Client: The target is the EXLDI protein from Streptococcus: MTYEEIKLRLLEDGIRSYKIFQGIKIYSHTVKTEDEQKQISKRVYLTKKQHYVYYERTDPNWYYWNKDRENANFDPSDINENTLFEVANDLESLTKYLGKDIIHRLAEKVKHGEVTEYLDI

The starting nanobody is: QVQLVESGGGLVQAGGSLRLSCAASGSISNIKVLGWYRQAPGKQRELVAAIYGNGNTNYADSVKGRFTISRDNAKNTVYLQMNSLKPGDTAVYYCNLWQQEGEDPENYWGQGTQVTVSS

Predicted starting complex, target first:
Amino acid sequence: MTYEEIKLRLLEDGIRSYKIFQGIKIYSHTVKTEDEQKQISKRVYLTKKQHYVYYERTDPNWYYWNKDRENANFDPSDINENTLFEVANDLESLTKYLGKDIIHRLAEKVKHGEVTEYLDI
Amino acid sequence: QVQLVESGGGLVQAGGSLRLSCAASGSISNIKVLGWYRQAPGKQRELVAAIYGNGNTNYADSVKGRFTISRDNAKNTVYLQMNSLKPGDTAVYYCNLWQQEGEDPENYWGQGTQVTVSS
């Protein structure tokens, strides 16, 4: 896999913006909130300039909201579209988001070249 | 990027009817829900009606039986037929769209249209 253009939407104080860079997604995990109404997506990218990007966003869980419900209330204005975006020089700086075990595993994958190109051998 | 334009608001006597339209334009893909919300002066914005991508609808209790949400998929337009209007329906009505083509959903609001119901 080679670097590709990554475009991430941020929402900060009600203002939408975009971050664009050349990168590879090296981590992706999604969890549901306790009430199952929302999902939290967490991603890490390795940039072409060898930095790391942490990106997190909270979105509606469409499985919860698309159910056929006779008395269901839907109110997307209650869903907080929060984003987190941080550029780091090393993976260890992202431990606060993902914990030591996940960061260690990502660092080993990057060090041992498990992140890139298809080889025809 | 998506733009939403509401129309059809205005002044109407109690018992009357209005039909609101919301036209969506731009990069529209995989609509998850279209909805109408309203906000009266000094009150919080509230859901009025929603229509999902699968055609299911949901209505606020205060408008059930009087309002009908519908959509024209070919025109990317959602409608709100408002019958038996009451002074309590006076508000700015907003259109809202959620869509998701790829990994991340998108949420858009219109600018709103005023509905005033006189007694």
């Amino acid at each position: 896999m080679t670097y590709e253009e990554i475009k991430l939407r941020l929402l900060e104080d009600g203002i939408r913006s975009y971050k664009i860079f050349q990168g590879i997604k090296i981590y992706s995990h999604t969890v549901k909130t306790e009430d199952e109404q929302k999902q939290i997506s967490k991603r890490v990218y390795l940039t072409k300039k060898q930095h790391y990007v942490y990106y997190e966003r909270t979105d509606p869980n469409w499985y919860y909201w698309n159910k056929d419900r006779e008395n269901a209330n839907f109110d997307p204005s209650d869903i907080n579209e929060n984003t987190l975006f941080e550029v780091a020089n090393d993976l260890e700086s992202l431990t606060k988001y993902l914990g030591k075990d996940i960061i260690h595993r990502l660092a080993e994958k990057v060090k041992h070249g498990e992140v890139t190109e298809y080889l025809d051998i | 990027q998506v733009q939403l334009v509401e129309s059809g608001g205005g002044l109407v006597q109690a018992g009357g009817s209005l039909r609101l339209s919301c036209a969506a334009s731009g990069s529209i893909s995989n609509i998850k829900v279209l909805g109408w919300y309203r906000q009266a002066p000094g009150k919080q914005r509230e859901l009025v009606a929603a229509i999902y991508g699968n055609g299911n609808t949901n209505y606020a209790d205060s408008v059930k039986g009087r309002f009908t949400i519908s959509r024209d998929n070919a025109k990317n337009t959602v409608y709100l037929q408002m019958n038996s209007l009451k002074p309590g329906d006076t508000a700015v009505y907003y259109c809202n769209l959620w869509q998701q083509e790829g990994e991340d959903p998108e949420n858009y609001w219109g600018q709103g249209t005023q509905v005033t119901v006189s007694s």

Consultant: Every structure here, and every verdict on whether binding rises, falls or holds, is computed rather than measured.

Client: Numbering each chain sequentially, the first round is D104I, in the binder's CDR3. How does it fare?

Consultant: It is predicted to bind far worse than the starting design, which remains the incumbent. Asp104 forms salt bridges with the target's Arg43 and Arg57, whereas the isoleucine variant cannot be placed reliably on the target. Those bridges probably outweigh any repulsion from the target's nearby Asp59, and a hydrocarbon side chain cannot replace them.

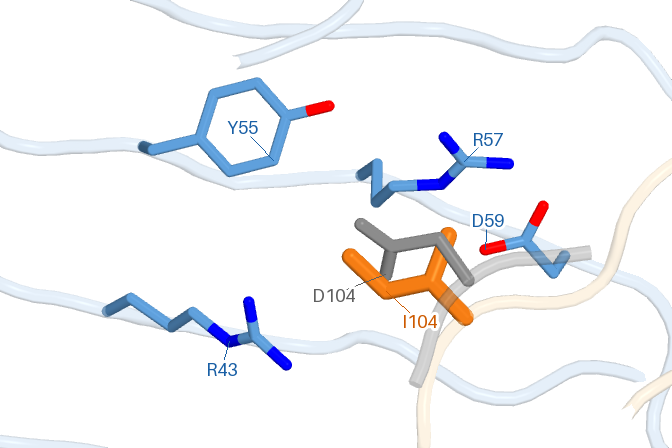
D104I, with the old side chain in gray, the new one in orange, and target residues Arg43, Tyr55, Arg57 and Asp59 in blue. These views use one predicted model apiece and draw its polar contacts as dashes; the text follows the consensus of the predictions, so the two can differ.

Client: What about N54T, in CDR2?

Consultant: The score is about level, so the incumbent stays. Asn54 hydrogen-bonds to the backbone of the target's Asn66, which the branched threonine only grazes. That bond appears dispensable in this design.

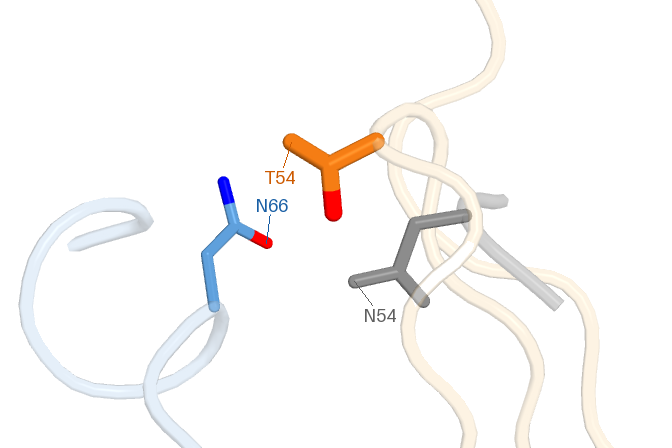
N54T beside the target's Asn66.

Client: And K32R, which keeps a positive charge in CDR1?

Consultant: Predicted binding is essentially unchanged, and Lys32 is retained. Either side chain rests against the target's Trp62. Elsewhere, the binder gains contacts with the target's Asn66 and Arg9 while losing others with Phe74 and Ala72, which may be an even trade.

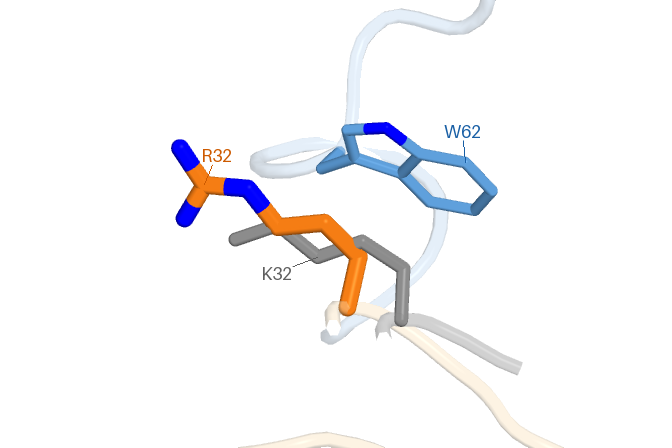
K32R next to the target's Trp62.

Client: What does W98R do in CDR3?

Consultant: It is far inferior by the score and is dropped. Trp98 lies against the target's Pro60, Trp62 and Pro76; with arginine, no dependable binding arrangement emerges. A broad indole suits that cluster of largely nonpolar rings, while a flexible, charged side chain is probably costly to bury there.

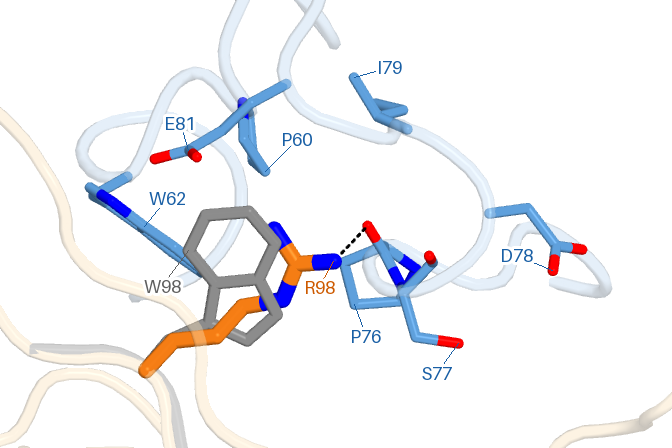
W98R among target residues including Pro60, Trp62 and Pro76.

Client: Y108G removes a side chain farther along CDR3. What follows?

Consultant: The variant is predicted to bind worse, so Tyr108 stays. Neither residue has a lasting contact with the target, leaving no direct explanation. The binder does lose packing against the target's Phe74 and a hydrogen bond to Trp62, despite gains elsewhere. Glycine may loosen the loop.

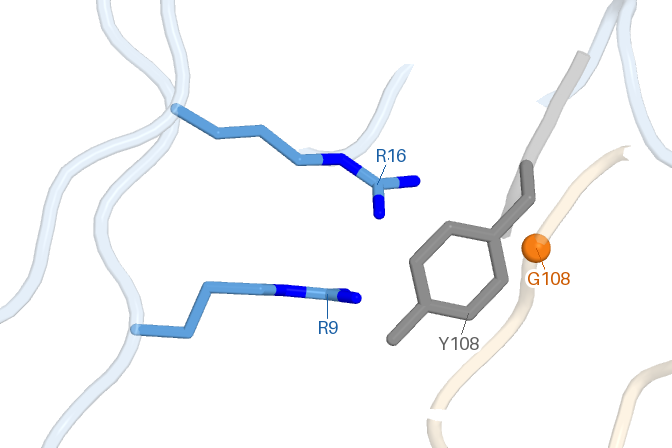
Y108G with the target's Arg9 and Arg16.

Client: How about E103N, in the same loop?

Consultant: By the score it is inferior, and it is set aside. Glu103 makes salt bridges with the target's Lys25 and Arg43, but the shorter, neutral asparagine scarcely reaches Lys25. The binder's Glu106 picks up bridges to the target's Arg9 and Arg57, apparently without making up the loss.

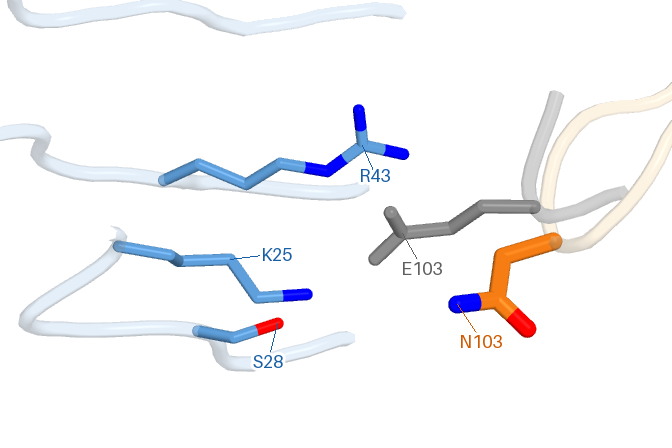
E103N near the target's Lys25, Ser28 and Arg43.

Client: What happens with P105A, also in CDR3?

Consultant: It is expected to bind about as well, and the incumbent stands. Alanine preserves both the backbone hydrogen bond to the target's Arg57 and the packing against Asp59. The proline ring seems unnecessary for either.

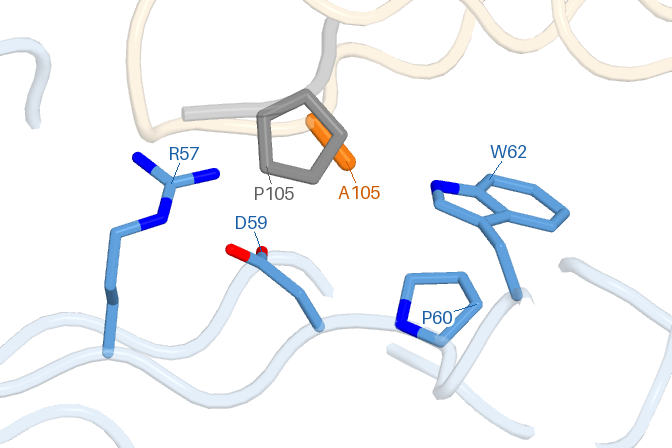
P105A with the target's Arg57, Asp59, Pro60 and Trp62.

Client: And N107K, two residues along?

Consultant: This round is roughly a tie by the score, so Asn107 remains. Asparagine only brushes the target's Arg9, Arg16 and Glu81, and lysine is similarly marginal beside Ser77 and Glu81. The new charge forms no salt bridge, and other contacts shift in both directions.

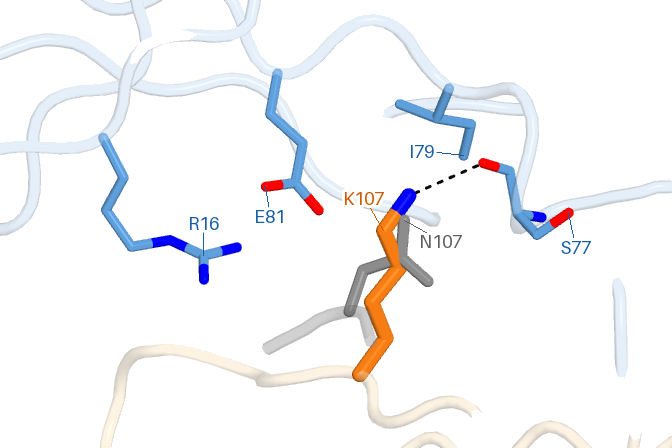
N107K near the target's Arg16, Ser77, Ile79 and Glu81.

Client: Back in CDR1, what comes of V33N?

Consultant: Predicted binding is far worse, and the mutation is discarded. Val33 nestles against the target's Trp62 and Phe74, whereas asparagine just skims Asn66. The binder shifts, and its Lys32 and Tyr52 lose their packing against Trp62 and Phe74 respectively. A polar amide is probably a poor partner for this aromatic surface.

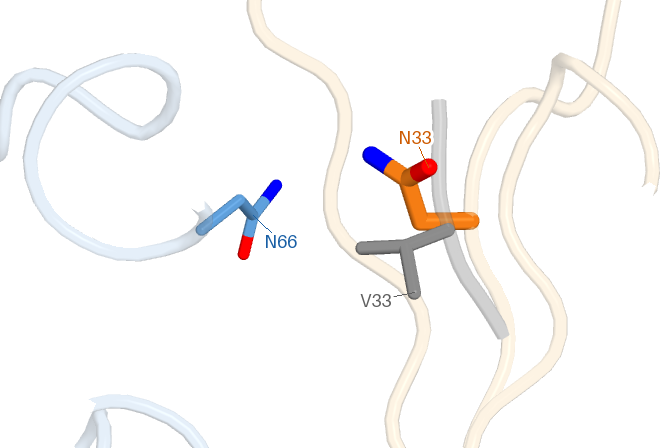
V33N and the target's Asn66, with the old binder laid onto the new pose.

Client: Y52F removes a hydroxyl from CDR2. What is the verdict?

Consultant: It is predicted to bind better and becomes the incumbent. Tyr52 leans on the target's Phe74, while Phe52 engages both Phe74 and Trp65. The binder's Tyr37 and Asn56 also gain hydrogen bonds to the target backbone, at Phe74 and Asn66 respectively. Without its hydroxyl, the ring may settle more easily among aromatic neighbours.

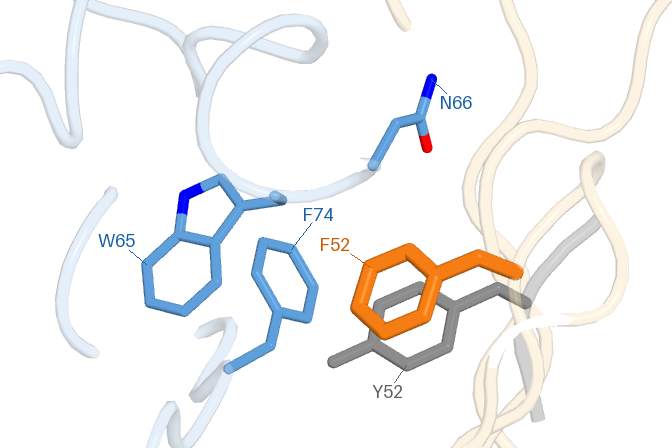
Y52F with the target's Trp65, Asn66 and Phe74.

Client: With Phe52 carried forward, what does the charge reversal K32D do?

Consultant: The score hardly moves, and the incumbent keeps Lys32. Aspartate still lies against the target's Trp62, with some reshuffling of nearby contacts. Since lysine, arginine and aspartate fare alike, charge seems to matter little here.

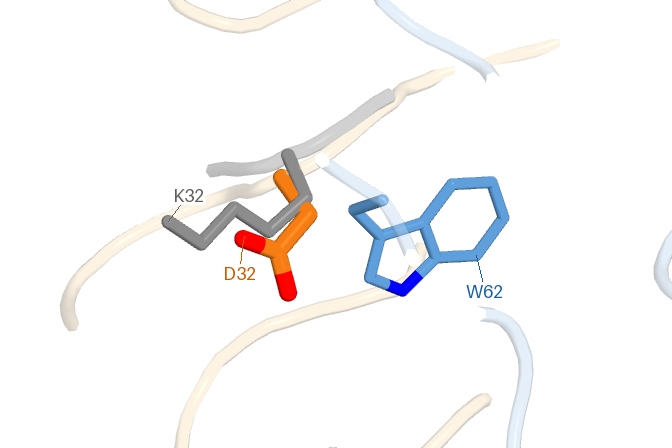
K32D beside the target's Trp62.

Client: And an aspartate in CDR2, N56D?

Consultant: That one is inferior by the score and is not kept. Asn56 hydrogen-bonds to the backbone of the target's Asn66, while Asp56 instead forms a salt bridge with Arg69. Aspartate cannot donate a hydrogen bond to a backbone carbonyl, and an ion pair with a loop arginine may be too little compensation.

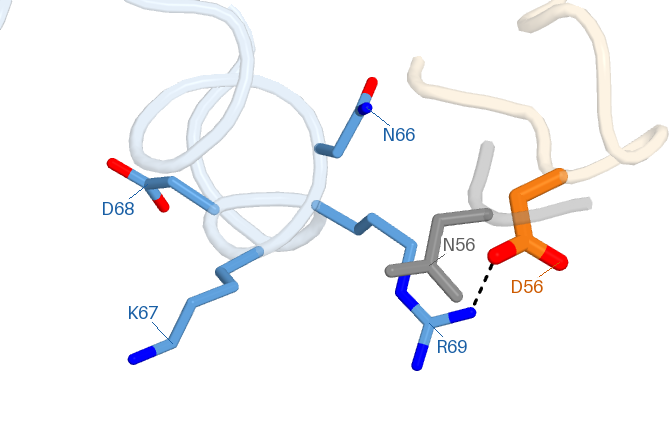
N56D alongside the target's Asn66, Lys67, Asp68 and Arg69.

Client: How does V33F, in CDR1, compare?

Consultant: It is superior by the score, making V33F+Y52F the incumbent. Valine contacts the target's Trp62 and Phe74; phenylalanine contacts Trp62 and Pro76, and the binder shifts. The backbone of binder Lys32 now bonds to the target's Asn66, and framework Tyr37 trades the target's Phe74 and Pro76 for Asp75. The larger ring plausibly covers the nonpolar patch better, though the repositioning may contribute too.

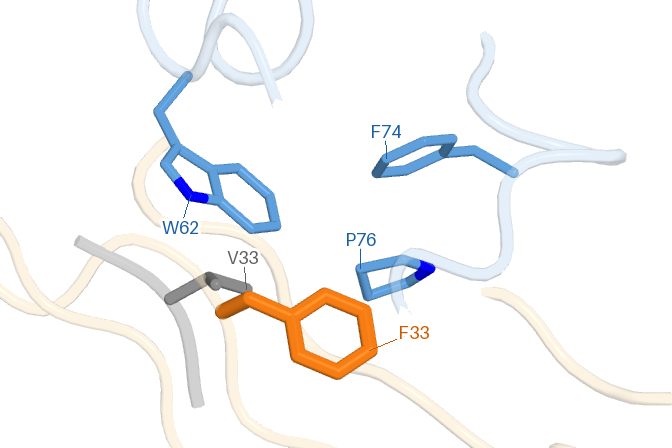
V33F with the target's Trp62, Phe74 and Pro76.

Client: G53Q adds a side chain in CDR2. Does it matter?

Consultant: Modelled binding is much the same, so Gly53 stays. Both residues hydrogen-bond to the target's Asn66 through their backbone, which may explain the tolerance. A new bond from the backbone of binder Glu103 to the target's Gln39 brings no evident benefit.

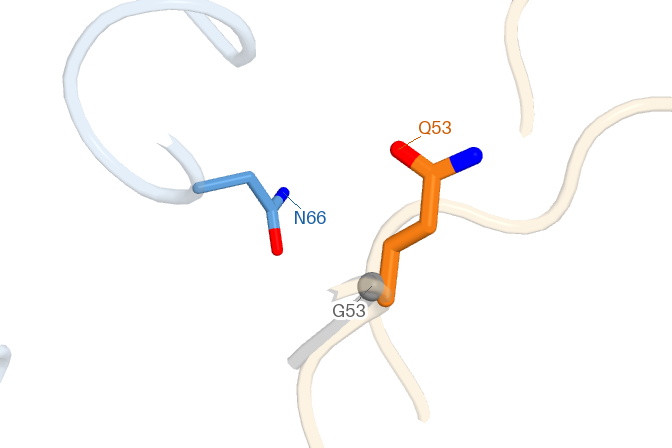
G53Q next to the target's Asn66.

Client: What about another acid in CDR3, P105E?

Consultant: It is predicted to bind worse, and proline is retained. Pro105 sits against the target's Asp59 and Trp62. Glutamate keeps the backbone bond to Arg57 and adds a hydrogen bond to Trp62, but gives up that packing and brings a negative charge close to Asp59. The backbones of binder residues 32, 53 and 54 also lose their bonds to the target's Asn66. As alanine is tolerated in the starting design, charge or bulk is a likelier cause than the missing ring.

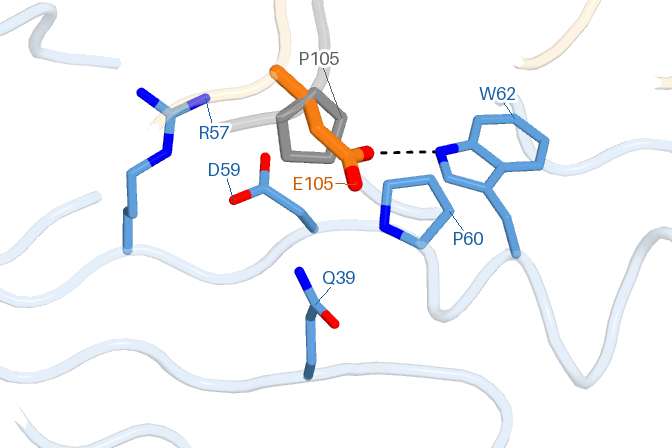
P105E among the target's Gln39, Arg57, Asp59, Pro60 and Trp62.

Client: And F33D, in CDR1?

Consultant: The score puts it far below the incumbent, which stands. Phe33's packing against the target's Trp62 and Pro76 disappears, aspartate makes only a glancing contact with Asn66, and the binder sits differently altogether. As with asparagine, a strongly polar group seems unwelcome against these rings.

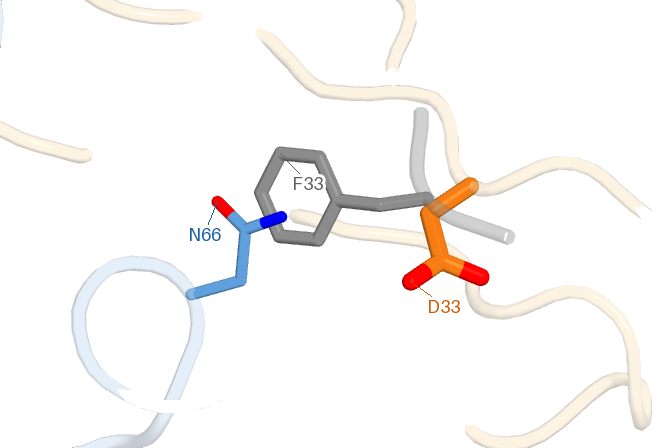
F33D and the target's Asn66, with the old binder laid onto the new pose.

Client: Next door, what does K32V give?

Consultant: There is no appreciable change in predicted binding, so it is not adopted. Valine keeps lysine's contact with the target's Trp62 and its backbone bond to Asn66. The binder's Glu106 gains salt bridges to the target's Arg9 and Arg57, to no clear advantage.

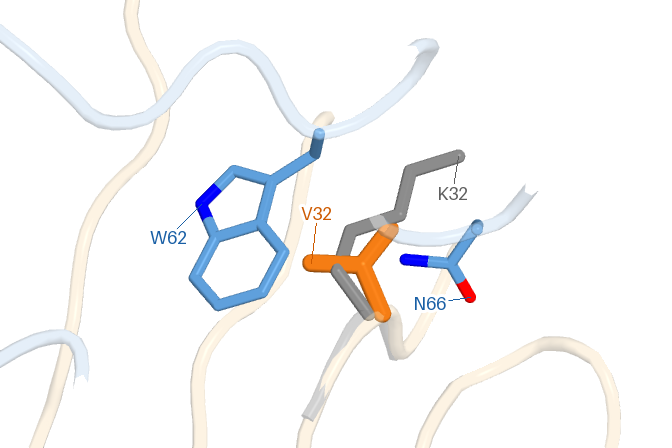
K32V with the target's Trp62 and Asn66.

Client: And K32Y, at the same position?

Consultant: This variant is predicted to bind better and takes over as incumbent. Like lysine, tyrosine touches the target's Trp62 and bonds through its backbone to Asn66, while binder Glu106 gains bridges to the target's Arg9, Arg16 and Arg57. Valine also brings the Arg9 and Arg57 bridges, so those alone are an unlikely explanation. A flat ring may fit Trp62 better, or the Arg16 bridge may help; the contacts do not settle which.

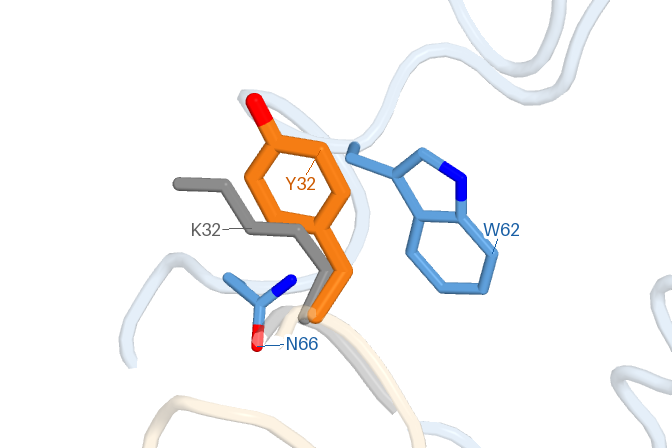
K32Y with the target's Trp62 and Asn66.

Client: With Tyr32 in place, how does F33S do?

Consultant: It is inferior by the score, so Phe33 stays. Serine still meets the target's Trp62 but no longer reaches Pro76. The binder's Tyr37 loses its hydrogen bond to the target's Asp75, and Glu106 its bridge to Arg16. A small polar side chain probably leaves too much of the nonpolar patch uncovered.

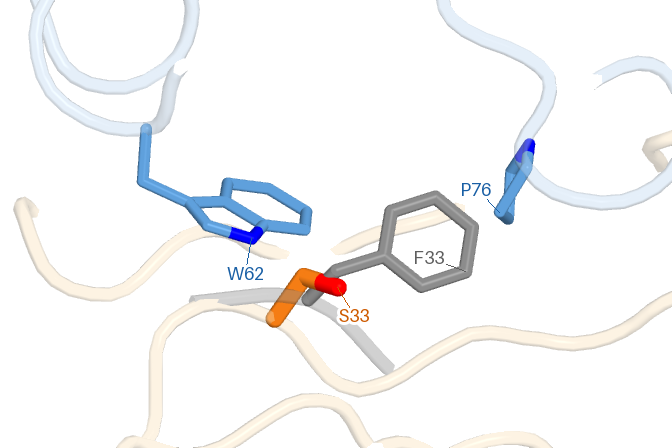
F33S beside the target's Trp62 and Pro76.

Client: Which design is best overall?

Consultant: K32Y+V33F+Y52F, which is predicted to bind far better than the start and has a confidently modelled interface. Its sequence is: QVQLVESGGGLVQAGGSLRLSCAASGSISNIYFLGWYRQAPGKQRELVAAIFGNGNTNYADSVKGRFTISRDNAKNTVYLQMNSLKPGDTAVYYCNLWQQEGEDPENYWGQGTQVTVSS

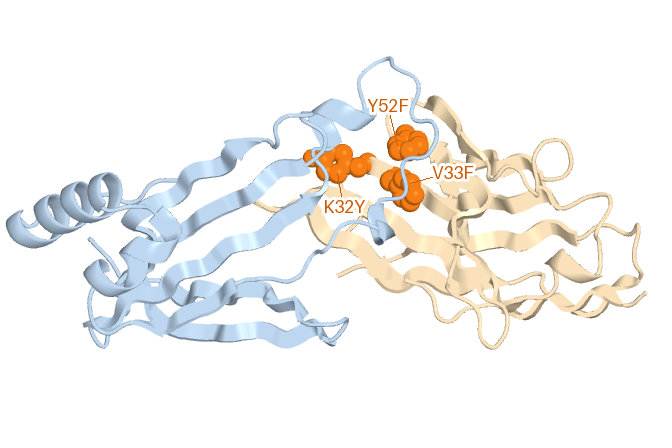
The whole final complex, with the target in pale blue, the binder in pale orange and the side chains of K32Y+V33F+Y52F as orange spheres.

Client: So what does this target want from a binder?

Consultant: The predictions favor aromatic side chains around the target's Trp62. The binder's Tyr32, Phe33, Phe52 and Trp98 all touch it, with Phe33 and Trp98 extending to Pro76 and Phe52 to Phe74. They also favor acids in CDR3 facing the target's basic strand residues: Glu103 for Lys25 and Arg43, and Asp104 for Arg43 and Arg57. Binder Glu106 adds salt bridges and Tyr37 bonds to the target's Asp75, though neither is tested by mutation.

On the binder, the predictions argue against polar or charged residues at 33, arginine at 98, removing the acids at 103 or 104, and glycine in place of Tyr108. Extra acid is no general remedy: position 56 does better with asparagine than aspartate, and 105, beside the target's Asp59, with a compact neutral residue. Positions 53, 54 and 107 appear more forgiving, at least for the substitutions tried.